The starting design is a nanobody that sits against a STAS/SEC14 domain-containing protein from Adhaeribacter, using all three CDR loops and part of its framework.

Target sequence: MIYFDKPFATIELEQENNLLVLTWHGFANSEEFQEARTKAVQLSRLHGIKRWVSNMKEMKAIRQADQEWSVNTWLPEFLTLNIEKWAIVVSDDMFNQMAMSSMMSKMRPRLPYPVEYFQDVNAARNWAVR

Starting nanobody: QVQLVESGGGSVQPGGSLRLSCVVSGYPLSSLPIGWFRQVPGKGLEWVSGIIVSSSKTYYADSVKGRFTISQDNAKNTVYLQMNSLKPEDTAMYYCAAVPLDFDPNEEPYYWGKGTQVTVSS

The predicted pose of the binder on its target:
């Protein structure tokens, strides 16, 4: 079921699998980026979500301010969730990949569960739900 | 407006070396993630290497890891790609590209150079 549907991002829940799929499209300004990430945490808390897929395949560059916000502001809220697995579908955009690698180098040591990278959303979803 | 100019391409024999330069104008290098890409005629664009200038973090495609080194000289607003142990498979048009860290997402934020040819053949 779709719970958030904007030009820059969609959020779907598969409640039977305790799964959230956050899909990004193109560019987001800071308000849009922070809205989607905040909504995903809120929905995860509300529905007891344990499995995440971040589908970044169509996502473009991420602004530096939003990278900093993700590490310093968003991550503490994300860490309050009972996430068991986080799958990331790698963007086709190398600048997105560089941004994600930079953020994850700071976040990964604080994450107490597996994070895995995929080229394709079906593979990511299959891993996350198992 | 960001402008990128590549240079340093040429012809070399297998095992040879070249150093590509990407000179940046119209924007401080320190605020500008930069990548090198290459294109073989009739094939898609392949990422080669990248640098996050603010952190000096460097990244490499597996096909070039250990042979290519990306570096920066902020005083000259220049990013370099040192290419060693060149193979015929490295023959391509090489482009540098950049995305300003403070880009406006309502505008196309990607800036590309016009490319420099690298040819590796006997």
């Amino acid at each position: 079921m779709i719970y958030f549907d904007k030009p820059f991002a969609t959020i779907e829940l598969e409640q039977e699998n305790n799964l959230l799929v956050l899909t990004w499209h193109g560019f987001a300004n800071s308000e849009e980026f922070q809205e989607a990430r905040t909504k995903a945490v809120q929905l995860s808390r509300l529905h007891g979500i344990k499995r995440w897929v971040s589908n970044m395949k169509e996502m473009k560059a991420i602004r530096q301010a939003d990278q900093e916000w993700s590490v310093n502001t968003w991550l503490p809220e994300f860490l309050t969730l009972n996430i068991e697995k986080w799958a990331i579908v790698v963007s086709d955009d190398m600048f997105n990949q560089m941004a994600m690698s930079s953020m994850m180098s700071k976040m990964r040591p604080r994450l107490p569960y597996p994070v895995e990278y995929f080229q394709d959303v079906n593979a990511a979803r299959n891993w996350a739900v198992r | 407006q960001v402008q990128l100019v590549e240079s340093g391409g040429g012809s070399v024999q297998p095992g040879g070396s070249l150093r590509l330069s990407c000179v940046v104008s119209g924007y401080p290098l320190s605020s500008l993630p930069i990548g090198w890409f290459r294109q073989v005629p009739g094939k898609g664009l392949e990422w080669v290497s990248g640098i996050i200038v603010s952190s000096s973090k460097t990244y490499y495609a597996d096909s070039v890891k250990g042979r290519f080194t990306i570096s920066q000289d902020n005083a000259k607003n220049t990013v370099y790609l040192q290419m060693n142990s060149l193979k015929p498979e490295d023959t391509a048009m090489y482009y540098c590209a950049a995305v300003p860290l403070d880009f406006d997402p309502n505008e196309e934020p990607y800036y590309w150079g016009k490319g420099t040819q690298v040819t590796v053949s006997s």

Residues are numbered sequentially along each chain, without an antibody scheme. The binder's Pro33, Phe37, Ala97, Val99 and Tyr110 gather around Phe95 on a target helix, while its Trp47 meets target Met94 and CDR2 covers target Met98. CDR3 also spreads over the target loops bearing Phe27, Ala61 and Arg63. All structures and binding effects described here come from a predictive model, with no laboratory measurement. Each design is made from, and compared with, the best so far, called the incumbent.

The first design combines Phe103Ser and Tyr110Phe in CDR3. Phe103 lies against target Phe27 and Ala61 through Arg63, while Tyr110 touches target Phe27 and Phe95 and hydrogen-bonds to Asp93 and the Ala61 backbone. The pair is predicted to be very harmful, and no reliable binding pose emerges. Losing the ring at 103, the hydroxyl at 110, or both could be responsible.

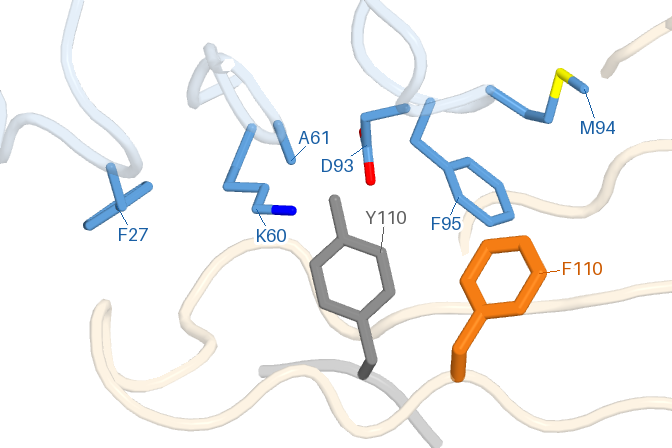
Tyr110Phe near target Phe27, Ala61, Asp93 and Phe95, with the old side chain gray, the new one orange and target residues blue. Only one of the repeated predictions is pictured each time, with dashes for its possible hydrogen bonds; some don't hold up in repeat predictions, and the text doesn't count them.

Next come Tyr59Trp in CDR2 and Leu101Glu in CDR3. Tyr59 rests on target Met98 and Ser101, and Leu101 touches target Gln64, sharing a backbone hydrogen bond with it. Together the mutations are predicted to boost binding, and this design becomes the incumbent. Both positions keep their contacts, and Trp59 adds a hydrogen bond to Ser101. That bond may contribute, though the two mutations' effects cannot be separated.

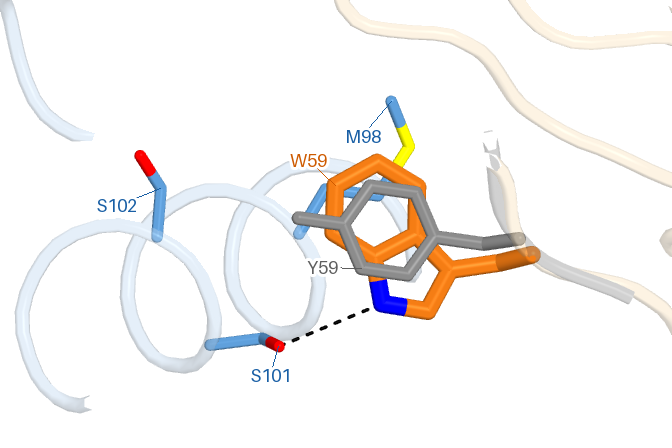
Tyr59Trp beside target Met98, Ser101 and Ser102.

Gly35Asp changes a CDR1 glycine that grazes target Phe95, while Glu101Leu restores the leucine beside target Gln64. This design is predicted to diminish binding sharply, and the nanobody cannot be placed with confidence. Because the starting design accommodates Leu101, suspicion falls on burying a charge beside Phe95.

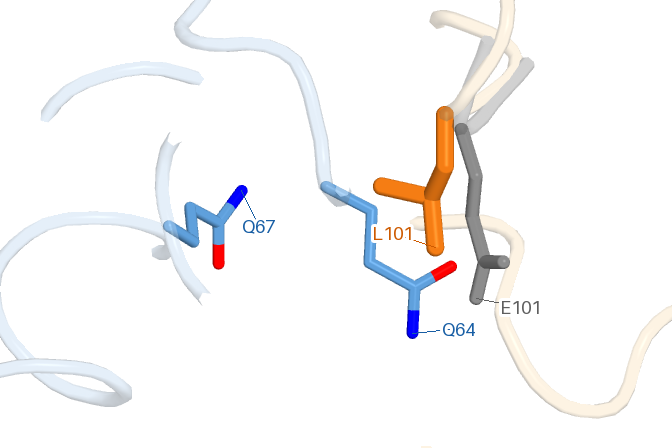
Glu101Leu beside target Gln64 and Gln67.

Gly50Asn alters a CDR2 residue scarcely reaching target Met98, and Pro105Asp replaces a CDR3 proline lying on target Ala28 and Asn29. The combination is predicted to be harmful. Asn50 meets Met98, and Asp105 gains a salt bridge to target Arg63 and a hydrogen bond to the target's Ser30 backbone. However, binder Trp59 and Glu101 lose their hydrogen bonds to Ser101 and Gln64, which may outweigh the local gains.

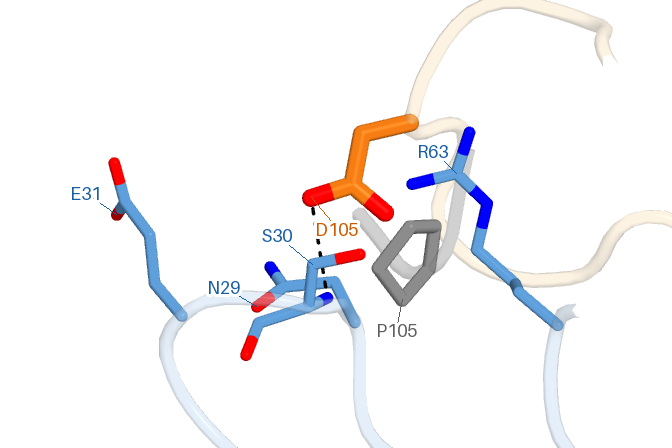
Pro105Asp near target Asn29, Ser30 and Arg63, with the old binder laid onto the new pose.

Two CDR2 mutations follow, Ser54Arg and Lys57Glu. Ser54 has no stable partner, while Lys57 hydrogen-bonds to target Ser101. The pair is predicted to boost binding greatly, and both are carried forward. Glu57 now touches and hydrogen-bonds to target Ser102, whereas Arg54 makes no lasting contact. These contacts alone hardly explain so large a gain, though the new charges may better complement the target.

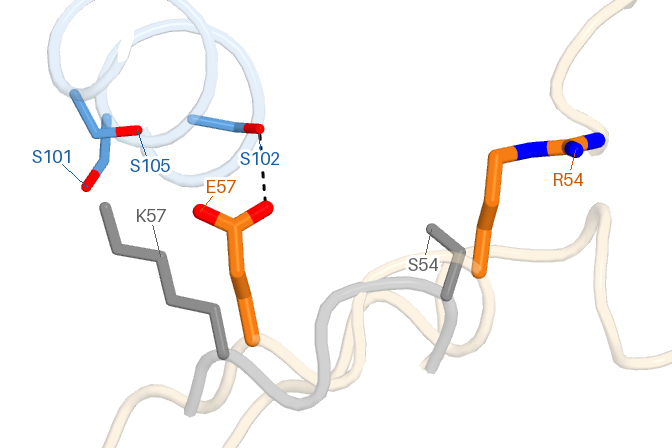
Lys57Glu and Ser54Arg, with target Ser101, Ser102 and Ser105.

In CDR3, Pro109Ile and Tyr110Val replace two residues resting on target Phe27, the tyrosine also bonding to target Ala61 and Asp93. The predicted effect is very harmful. Ile109 still meets Phe27, but Val110 only brushes target Phe95. A short side chain unable to make either hydrogen bond is the likelier cause, although Ile109 may share the blame.

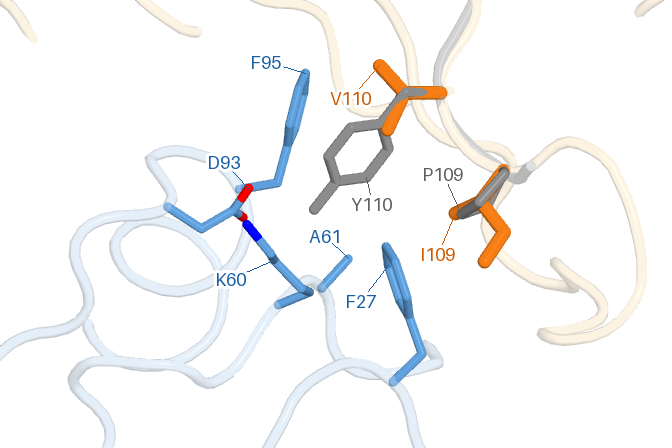
Tyr110Val and Pro109Ile near target Phe27, Ala61, Asp93 and Phe95.

Val99Pro changes a CDR3 residue nestled against target Ala61 and Phe95. It is predicted to be helpful and joins the incumbent. Proline keeps both contacts, and salt bridges appear elsewhere, from binder Arg54 to target Glu68 and from binder Glu57 to target Lys106. The binder's Glu101 leaves target Gln64 and makes a backbone hydrogen bond to Arg63. Proline restricts the backbone, so it may hold CDR3 in a shape that favors these pairings.

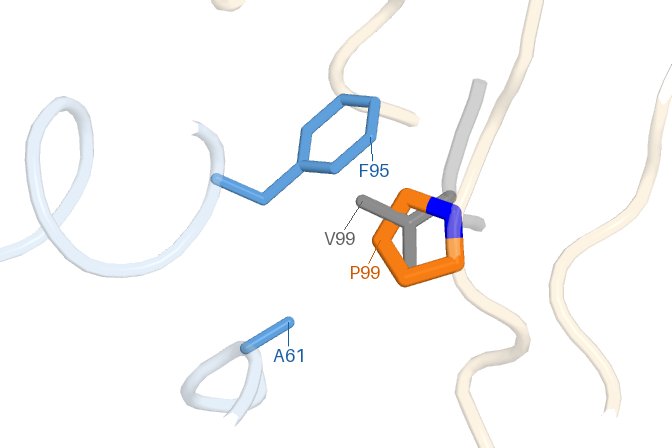
Val99Pro beside target Ala61 and Phe95.

Tyr110His acts alone on the tyrosine that links target Phe27, Ala61, Asp93 and Phe95. Binding is predicted to diminish steeply, with no dependable pose. Histidine is aromatic and can hydrogen-bond, but it probably lacks the reach to stand in for tyrosine's ring and hydroxyl.

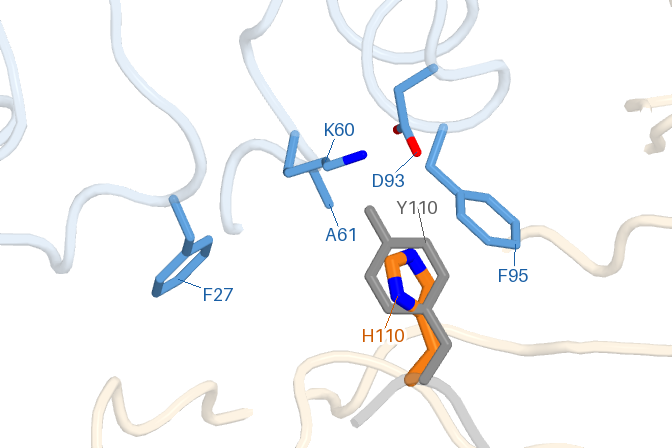
Tyr110His among target Phe27, Ala61, Asp93 and Phe95.

Arg54Asn replaces the CDR2 arginine paired with target Glu68. This mutation is predicted to be very harmful. Asn54 only skims target Gln64 and Glu68, and binder Glu57 also loses its bridge to target Lys106. The long, positive side chain seems to secure this whole edge of the interface.

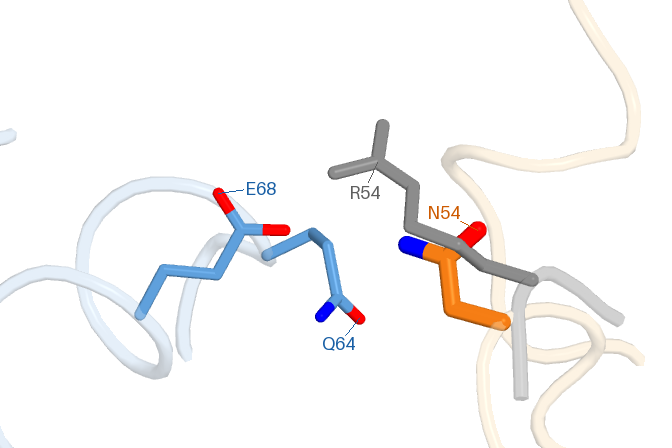
Arg54Asn near target Gln64 and Glu68.

Another design pairs Gly50Ile, at the fringe of target Met98, with Pro105Ala, where the incumbent's proline now has no persistent contact. It is predicted to diminish binding. Ile50 reaches target Met94, Phe95 and Met98, but binder Ile52 loses Met98, Ala97 loses Phe95, and Glu101 loses a salt bridge to target Arg63. As with asparagine, a side chain at 50 may disturb existing contacts, though neither is tested alone.

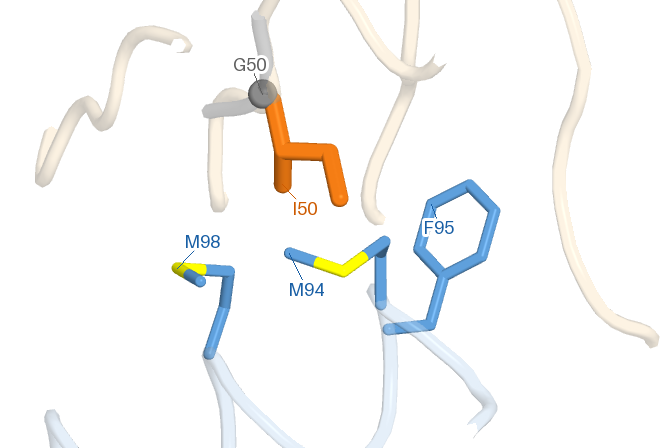
Gly50Ile beside target Met94, Phe95 and Met98.

Arg54Thr changes the partner of target Glu68, and Ala97Met enlarges a CDR3 residue touching target Phe95. Together they are predicted to be harmful. Met97 still touches Phe95, while Thr54 merely grazes target Gln64. The Glu68 bridge disappears, as do those from binder Glu57 to target Lys106 and binder Asp102 to target Arg63. This fits a need for arginine at 54 and leaves methionine's own effect unresolved.

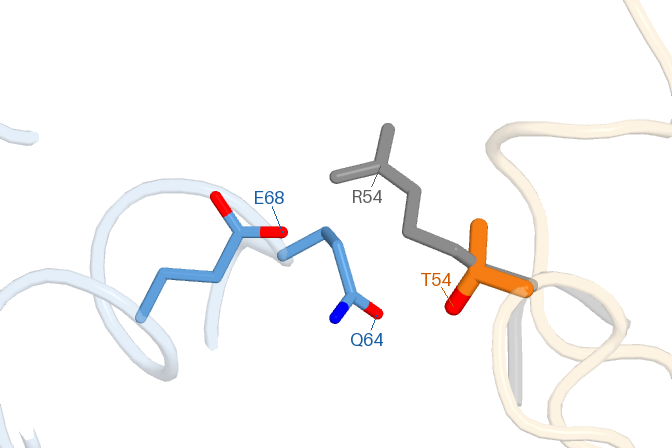
Arg54Thr near target Gln64 and Glu68.

Pro99Asp puts an acid where proline meets target Ala61 and Phe95. It is predicted to diminish binding severely. Asp99 retains only Phe95, and although binder Glu101 regains target Gln64, the salt bridges made by Glu101 and Glu57 are lost. Since valine and proline both fit here, a charge probably suits this nonpolar spot poorly.

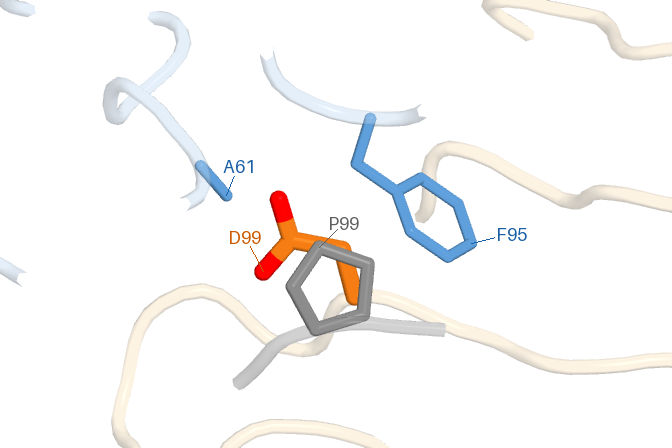
Pro99Asp beside target Ala61 and Phe95.

Glu57Asn replaces the CDR2 glutamate that engages target Ser102 and Lys106. The mutation is predicted to be harmful. Asn57 hardly reaches Ser102, and binder Glu101 loses its bridge to target Arg63. Shorter and neutral, asparagine cannot form the Lys106 salt bridge, which likely accounts for part of the cost.

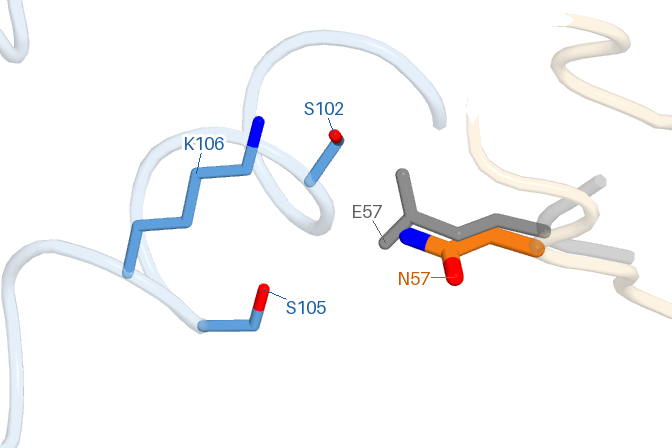
Glu57Asn near target Ser102, Ser105 and Lys106.

Pro33Trp in CDR1 and Tyr110Ile in CDR3 change two residues bordering target Phe95. This design is predicted to be very harmful and yields no trustworthy pose. Tryptophan may crowd the helix, while isoleucine cannot supply tyrosine's hydrogen bonds, and either might suffice.

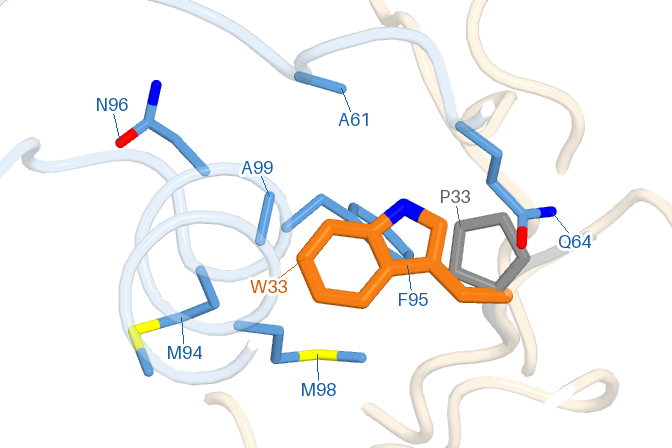
Pro33Trp near target Ala61, Phe95 and Met98, with the variant laid onto the incumbent's pose.

Gly35Tyr places a large ring where the CDR1 glycine lightly touches target Phe95. Binding is predicted to diminish drastically, and no convincing complex forms. Taken with the aspartate design, this suggests that glycine leaves room that Phe95 needs.

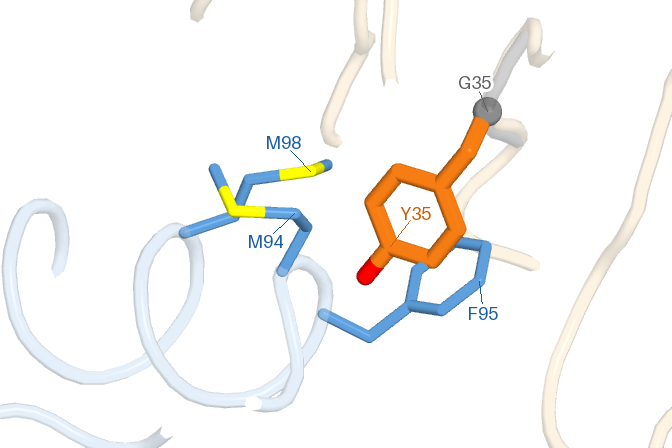
Gly35Tyr near target Met94, Phe95 and Met98, with the variant laid onto the incumbent's pose.

The best design overall carries Ser54Arg, Lys57Glu, Tyr59Trp, Val99Pro and Leu101Glu. Its interface is modelled with confidence, and the mutations together are predicted to boost binding greatly over the start.

Its sequence: QVQLVESGGGSVQPGGSLRLSCVVSGYPLSSLPIGWFRQVPGKGLEWVSGIIVRSSETWYADSVKGRFTISQDNAKNTVYLQMNSLKPEDTAMYYCAAPPEDFDPNEEPYYWGKGTQVTVSS

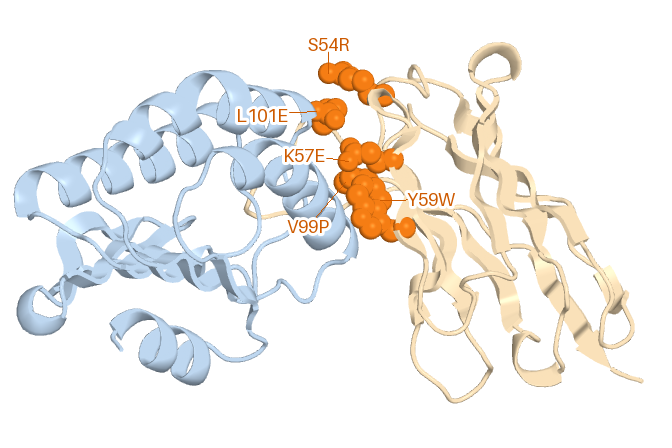
The whole final complex, with the target pale blue, the binder pale orange and side chains that differ from the start as orange spheres.

Against this target, the predictions favor a snug nonpolar core flanked by complementary charges. Binder Pro33, Phe37, Ala97 and Pro99 surround target Phe95, with glycine at 35 apparently leaving space. Binder Trp47, Ile52 and Trp59 cover target Met94 and Met98, and Phe103 lies on target Phe27 and Ala61. Position 110 favors tyrosine, which combines aromatic packing with hydrogen bonds to target Ala61 and Asp93.

Around that core, the predictions favor a long positive side chain at 54 for target Glu68, an acid at 57 for target Lys106, and acids at 101 and 102 facing target Arg63. They argue against replacing Tyr110, putting an acid at 99, neutralizing 54 or 57, and filling the space at 35 or, less certainly, at 50, where new contacts come with the loss of existing ones.